The target is HNS binding protein.

Target sequence: MTFAEELRQIAKESQDKVANDFISIFRKVAIAAAENGKDAVNMAVSEKEYEEGNRAKISEFLRAEKFTSFTWNYDWQESKPMLYVKF

Starting minibinder sequence: SEEEELLRAIKIFARKIRERYPDVKIEEIIIERNFKDGDRVQIIARTKSGEILSFNASVEYILKNQ

Predicted starting complex, target first:
């Protein structure tokens, strides 16, 4: 394994951890929304969760779970990312 | 004119988005008229992996931060 390959693996493991931590919270928020008769979740995400690799990993989960749609919203002025998921 | 400023803001915002995210495809541009807080531009783009990204900012902010 080259040093560059080692770095890529470390980044992937970090992305997996960030995504899994987010998914744990998302599951709780989504269940609560569904229990209140909602058909969507709109929740804040961190700048770290919005980073391309982390975001892509979270998006993979959302696609695999067959949510109706999801959108990553970013307020460019305030630097505030949000995730909207419709179910 | 207000229309000229809006068109200019749209061009600037799209350019900044492409600079930051060079592989996205811009699919939709939405103008939100807001008489209290000023107009906002929303640009909807799609990543290569199919993610939908929505970016928003006020026209005033965009023009000040070219």
């Amino acid at each position: 394994m080259t040093f560059a390959e080692e770095l890529r693996q470390i980044a992937k493991e970090s992305q997996d951890k960030v995504a899994n931590d987010f998914i744990s919270i998302f599951r709780k928020v989504a269940i609560a929304a569904a229990e209140n008769g909602k058909d969507a979740v709109n929740m804040a995400v961190s700048e770290k969760e919005y980073e391309e690799g982390n975001r892509a990993k979270i998006s993979e989960f959302l696609r695999a779970e067959k949510f109706t749609s999801f959108t990553w919203n970013y307020d460019w002025q305030e630097s505030k990312p949000m995730l909207y998921v419709k179910f | 004119s207000e229309e000229e400023e809006l068109l200019r803001a749209i061009k600037i915002f799209a350019r900044k988005i492409r600079e930051r995210y060079p592989d996205v495809k811009i699919e939709e541009i939405i103008i939100e008229r807001n008489f209290k807080d000023g107009d906002r531009v929303q640009i909807i783009a799609r990543t290569k992996s199919g993610e939908i990204l929505s970016f928003n900012a006020s026209v005033e902010y965009i023009l000040k931060n070219q």

All structures and outcomes here are computational, coming from predictions of the interface and not from an assay.

## Trial 1

The starting design serves as the first template, the best design so far, and applying R20→M + E51→Q + I52→A + N56→D to it gives a variant that ranks far worse. In the template, R20 of binder helix 1 rests on target W76, while E51 of strand 3 forms a salt bridge with target R55. Binder I52 and N56 pair through their backbones with target W72, Y74 and W76. The variant cannot be placed reliably on the target, so its contacts are unknown. Removing the charge of E51 may contribute, but the four changes cannot be separated.

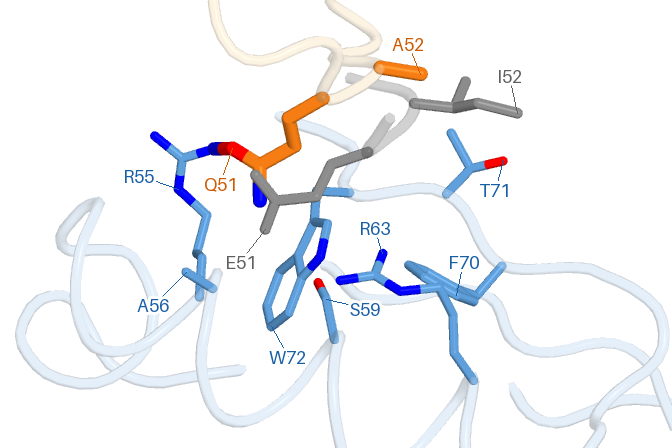
E51→Q and I52→A are shown near target R55, S59, T71 and W72, with old side chains in gray, new ones in orange and target residues in blue. These views use one predicted model apiece and draw its polar contacts as dashes; the text follows the consensus of the predictions, so the two can differ.

## Trial 2

E51→W is predicted to impair binding, and the template is retained. Besides its salt bridge to target R55, the binder glutamate hydrogen-bonds to S59 and the backbone of A56 on the same target helix. Tryptophan lies against target S59, R63 and F70 but makes none of these polar interactions. Aromatic bulk appears to be a poor exchange for a carboxylate with well-matched partners.

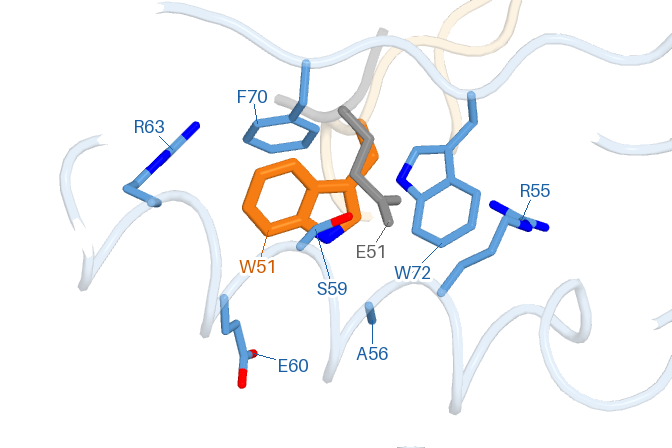
E51→W is shown with target R55, A56, S59, R63 and F70.

## Trial 3

With I52→K, the design ranks better and becomes the template. Like the isoleucine it replaces in binder strand 3, the lysine leans on target T71 and shares a backbone hydrogen bond with target W72. The aliphatic stem of lysine can stand in for a hydrophobic side chain while its charged tip reaches solvent. That would account for tolerance of the change, although the unchanged contacts do not explain the gain.

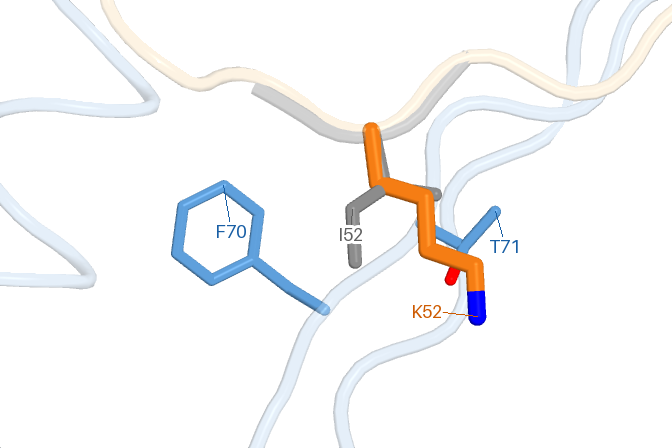
I52→K is shown beside target F70 and T71.

## Trial 4

F13→M makes predicted binding much weaker. Both side chains reach target W76 from binder helix 1, but with methionine present, binder R20 and Y21 lose their contacts with that tryptophan. Binder Y61 now touches it, and binder R40 gains a hydrogen bond to target Q77, without making up the loss. The rigid phenyl ring may organize the groups around the indole in a way that a flexible methionine cannot.

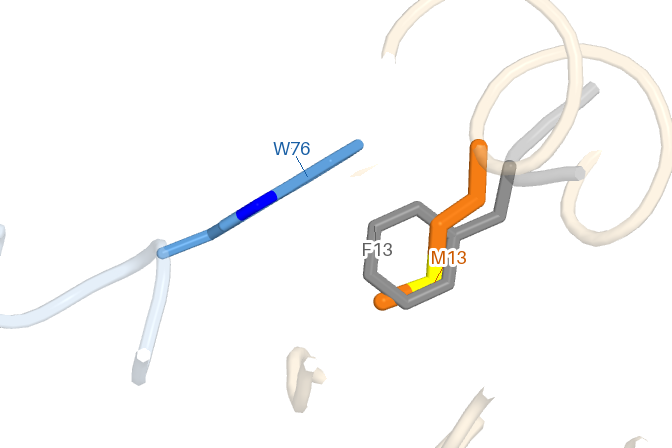
F13→M is shown next to target W76.

## Trial 5

The combination F13→W + I17→W + E51→Y + F55→Y underperforms by a wide margin in silico. Binder F13, I17 and F55 all contact target W76 in the template, and enlarging them together could crowd the space it occupies. Tyrosine at binder position 51 also removes the charge that pairs with target R55. No dependable model of the complex emerges, so both explanations remain conjecture.

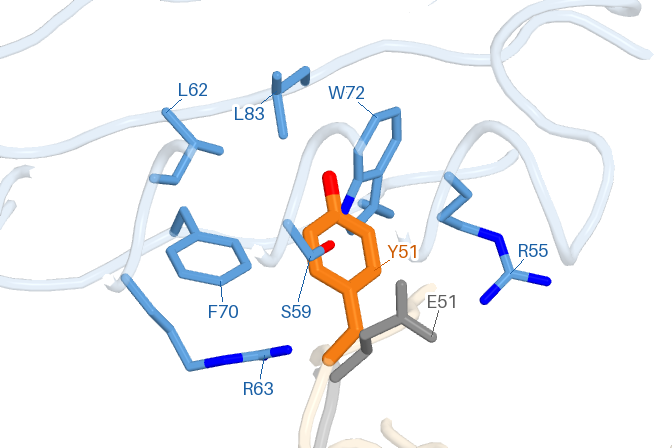
E51→Y is shown with the variant overlaid on the template's pose, near target R55, S59, R63, F70 and W72.

## Trial 6

For F55→Y alone, the predicted effect is negative. From binder strand 3, the tyrosine packs against target Y74 and W76 just as the phenylalanine does, so no lost contact accounts for the result. One possibility is that the added hydroxyl enters an aromatic environment where it sheds water without finding a hydrogen-bond partner. The template keeps F55.

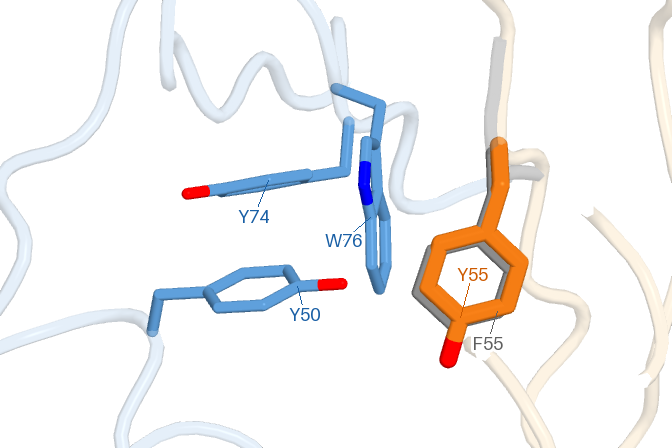
F55→Y is shown among target Y50, Y74 and W76.

## Trial 7

R20→K + R40→N + E51→D + Y61→N is predicted to impair binding severely. N40, on binder strand 2, loses the salt bridge to target D75. The shorter binder D51 still hydrogen-bonds to target S59 but pairs with target R63 in place of R55, and no longer bonds to the target A56 backbone. Binder K20 and N61 maintain contact with target W76 and Q77, respectively. Elsewhere, binder Y21 leaves target W76, and binder N56 loses a hydrogen bond to target Y74. With so many disturbances, no single cause can be assigned.

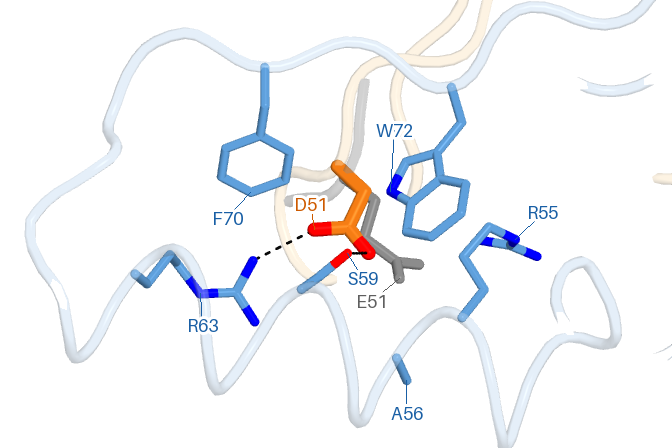
E51→D is shown with target R55, A56, S59 and R63.

## Trial 8

N56→M leaves the ranking about the same and is not carried forward. The backbone of this binder strand 3 residue remains bonded to target Y74 and W76. Its side chain gives up a hydrogen bond to the Y74 backbone and shifts its packing from target D75 to N73. The salt bridge from binder R40 to target D75 also disappears, as does a backbone hydrogen bond from binder S58 to target Q77. The main chain therefore seems to matter more than the side chain at position 56.

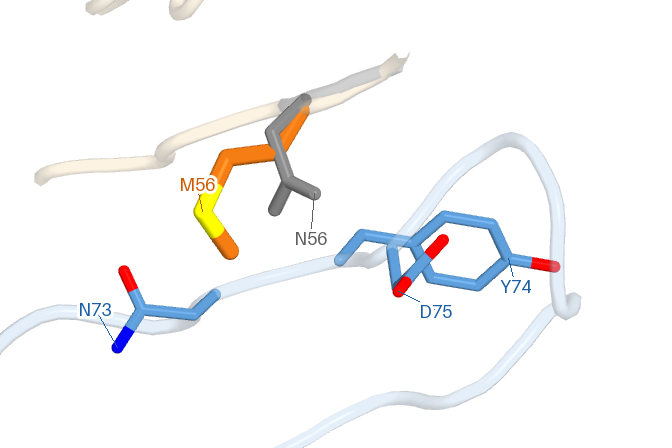
N56→M is shown alongside target N73, Y74 and D75.

## Trial 9

After Y61→L, the design ranks far worse. Leucine still touches target Q77 from binder helix 2, and binder R40 even gains a hydrogen bond to that glutamine. The contacts thus offer little explanation for so large a drop. A flat tyrosine ring may support this target loop better than a shorter, branched side chain.

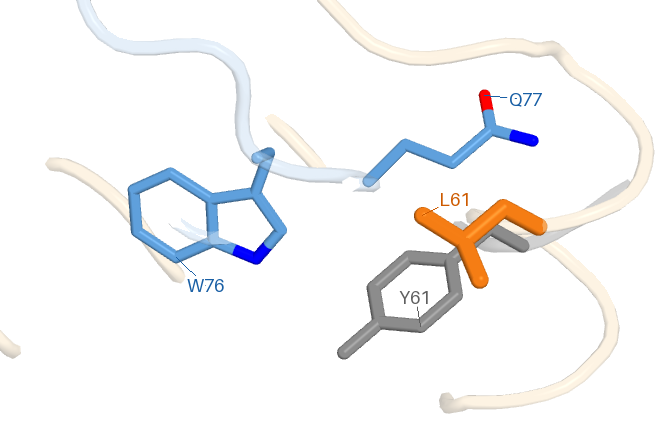
Y61→L is shown near target W76 and Q77.

## Trial 10

E51→W, now made on the template carrying K52, again underperforms in silico. The indole spreads across target S59, E60, R63 and F70, at the expense of the salt bridge to target R55 and the hydrogen bonds to target A56 and S59. The agreement with trial 2 strengthens the inference that this site favors polar complementarity over added bulk.

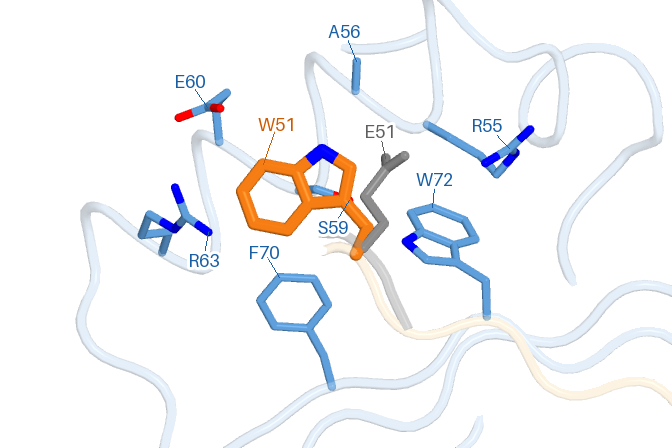
E51→W is shown with target R55, S59, E60, R63 and F70.

## Trial 11

T47→S is predicted to improve binding and joins K52 in the template. The change removes a methyl group from binder strand 2, where either residue only grazes target R55. Elsewhere, binder R40 loses its salt bridge to target D75, and binder D23 comes close to the similarly charged target E52. Neither shift looks favorable, so the contacts leave the improvement unexplained.

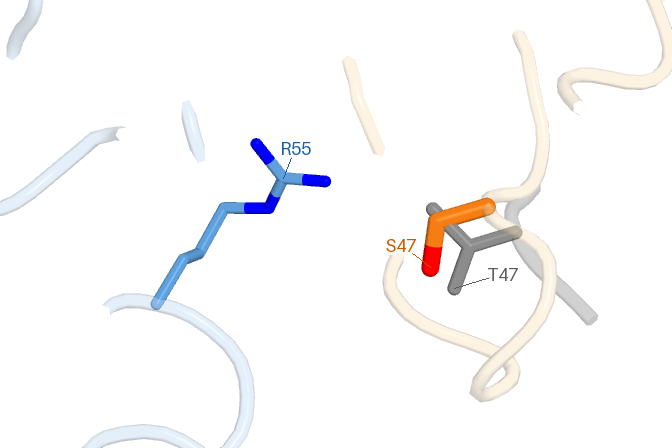
T47→S is shown beside target R55.

## Trial 12

The predicted effect of K16→L + I17→M + S49→K + Y61→R is strongly negative. In binder helix 1, L16 retains only marginal contact with target W76, while M17 still packs against it. Binder K49, like the serine before it, merely brushes target A56 and R63. Binder R61 stays on target Q77 and adds a salt bridge to target E78, and the bridge from binder R40 to target D75 returns. These ion pairs do not rescue the design. Loss of the Y61 ring is a plausible contributor given trial 9, but it is not isolated here.

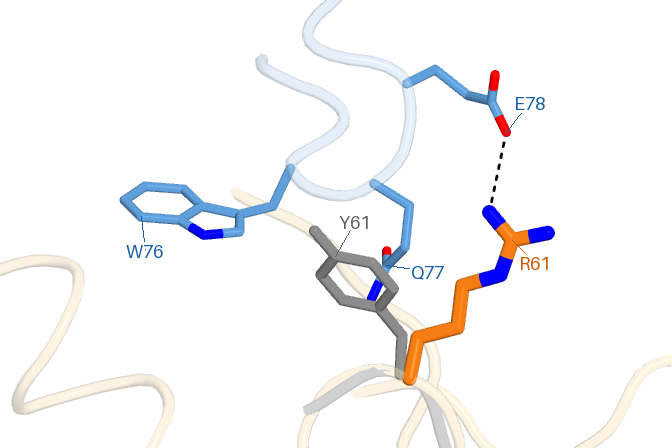
Y61→R is shown with target W76, Q77 and E78.

## Trial 13

F13→Y + Y21→F + F55→H + Y61→I ranks far worse than the template. Binder Y13 and H55 each add a hydrogen bond to target W76 while staying packed against it, but H55 no longer reaches target Y74, and binder N56 loses a hydrogen bond to that residue's backbone. Binder F21 preserves contact with target Y50 and W76, as I61 does with target Q77. The result is consistent with a preference for nonpolar rings around target W76, although replacing binder Y61 could also account for much of it.

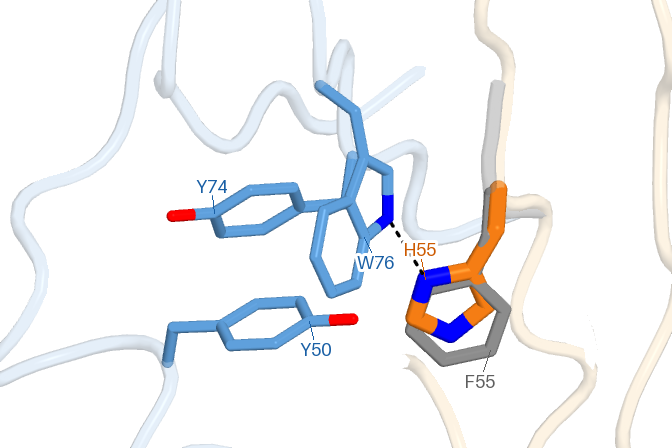
F55→H is shown among target Y50, Y74 and W76.

## Trial 14

D23→T + R33→P + S49→Y + S54→T outperforms the template in silico, and all four changes are carried forward. At binder loop position 23, threonine replaces a negative charge near target E52 with a hydrogen bond to it. In another binder loop, Y49 lies over target E52 and A56 and hydrogen-bonds through its backbone to target R63, where serine made only glancing contact.

On binder strand 3, T54 preserves the backbone pairing with target W72 and Y74 and the hydrogen bond to target N73, though not the packing on N73. Binder position 33 has no persistent target contact before or after, and binder N56 loses a hydrogen bond to the target Y74 backbone. Relief of repulsion and better coverage of the target helix are plausible sources of the gain, but none of these changes is tested alone.

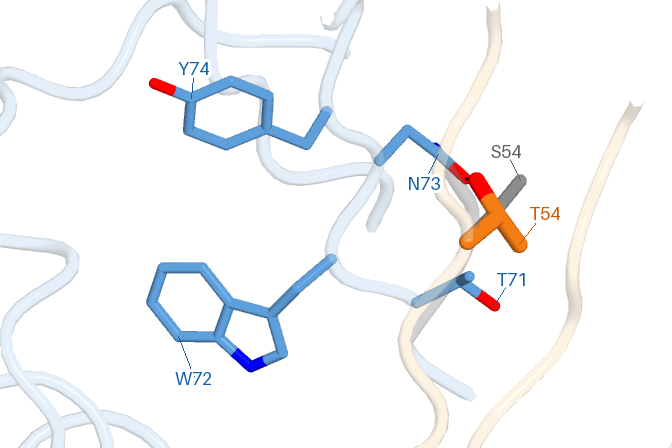
S54→T is shown alongside target T71, W72, N73 and Y74.

## Trial 15

With Y21→Q, predicted binding is weaker. This binder loop tyrosine packs against target Y50 and W76, whereas glutamine hydrogen-bonds to target Y50 and R55 and leaves W76. New contacts from binder K16 to target W76 and from binder R20 to target Y74 do not compensate. A ring spanning two target aromatics appears more valuable here than added hydrogen bonds.

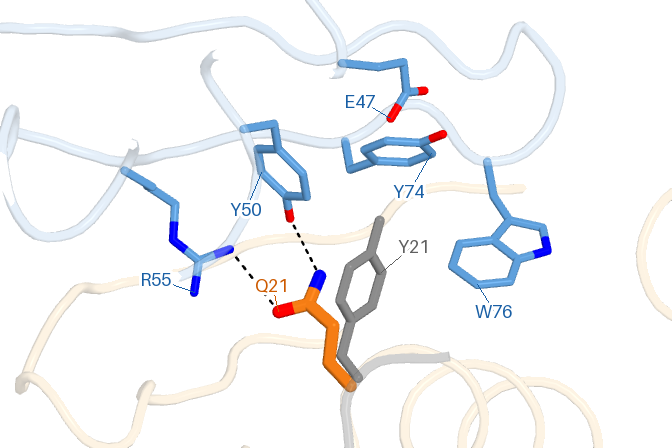
Y21→Q is shown with target Y50, R55, Y74 and W76.

## Trial 16

I17→V + K36→P + Y49→H + N56→H has an essentially neutral predicted effect, so the template stands. The smaller binder V17 still reaches target W76, and binder loop position 36 remains without steady contact. Binder H49 keeps the interactions of the tyrosine and adds a hydrogen bond to target E52. Binder H56 retains the backbone pairing and touches target D75, while binder D37 gains a hydrogen bond to target Q77. These positions seem tolerant, although opposing effects could be cancelling.

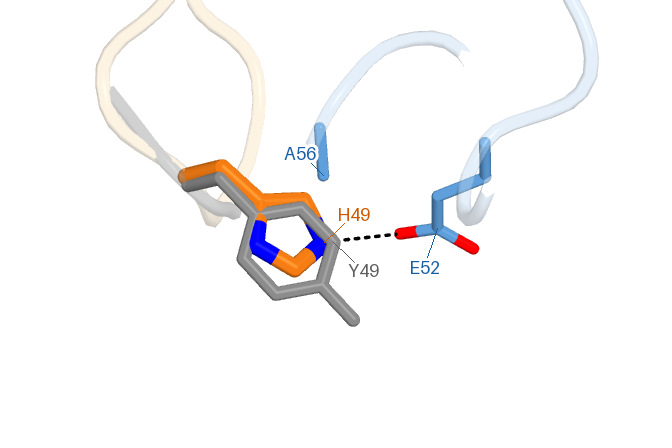
Y49→H is shown near target E52 and A56.

## Trial 17

L53→Y ranks far worse and is discarded. In the template, this leucine of binder strand 3 sits against target R55 and W72, where the target's helix and strand meet. The variant has no reliably predicted binding arrangement, so its contacts cannot be described. The larger, more rigid tyrosine may not fit a space suited to leucine.

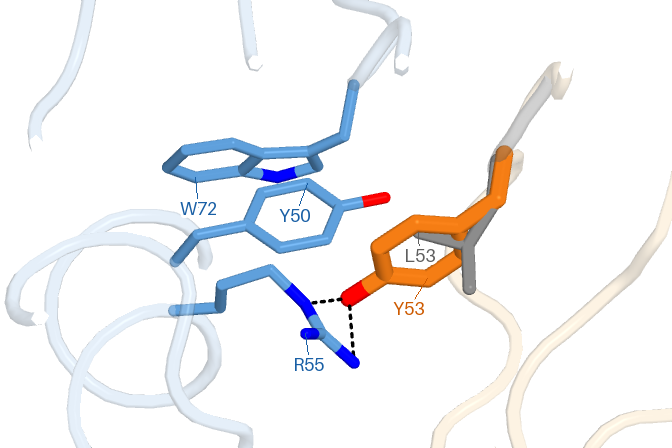
L53→Y is shown with target Y50, R55 and W72.

## Final design and target preferences

The best design is the one from trial 14, carrying D23→T + R33→P + T47→S + S49→Y + I52→K + S54→T. It ranks far better than the starting design, and its interface is predicted with confidence.

Final sequence: SEEEELLRAIKIFARKIRERYPTVKIEEIIIEPNFKDGDRVQIIARSKYGEKLTFNASVEYILKNQ

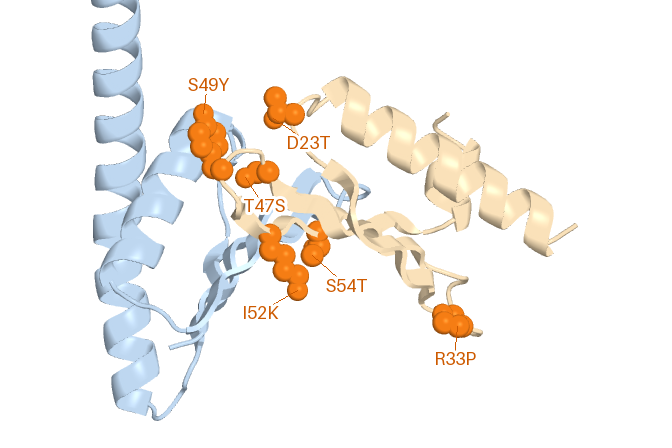
The final complex is shown with the target in pale blue, the binder in pale orange and the side chains that differ from the start as orange spheres.

The predictions favor a binder strand whose backbone, at positions 52, 54 and 56, pairs with target W72, Y74 and W76. Side chains at these positions have some latitude: lysine ranks above isoleucine at 52, serine or threonine serves at 54, and 56 accepts methionine. The alternating binder positions are stricter, favoring glutamate at 51 for target R55, A56 and S59, leucine at 53 against target R55 and W72, and phenylalanine at 55 against target Y74 and W76.

Around target W76, the models favor an enclosure of binder F13, I17, R20, Y21 and F55, with the ring of binder Y61 against neighboring target Q77. Near target E52, the best design offers a neutral hydrogen-bonding residue at 23, a salt bridge from K48 and a ring at 49, although their separate contributions are untested. The salt bridge from binder R40 to target D75 appears dispensable.

The predictions argue against trading binder E51 for an aromatic residue, enlarging L53 to tyrosine, adding polarity to F55, or removing the rings at 13, 21 and 61. In these trials, extra hydrogen bonds and salt bridges do not make up for the loss of those rings.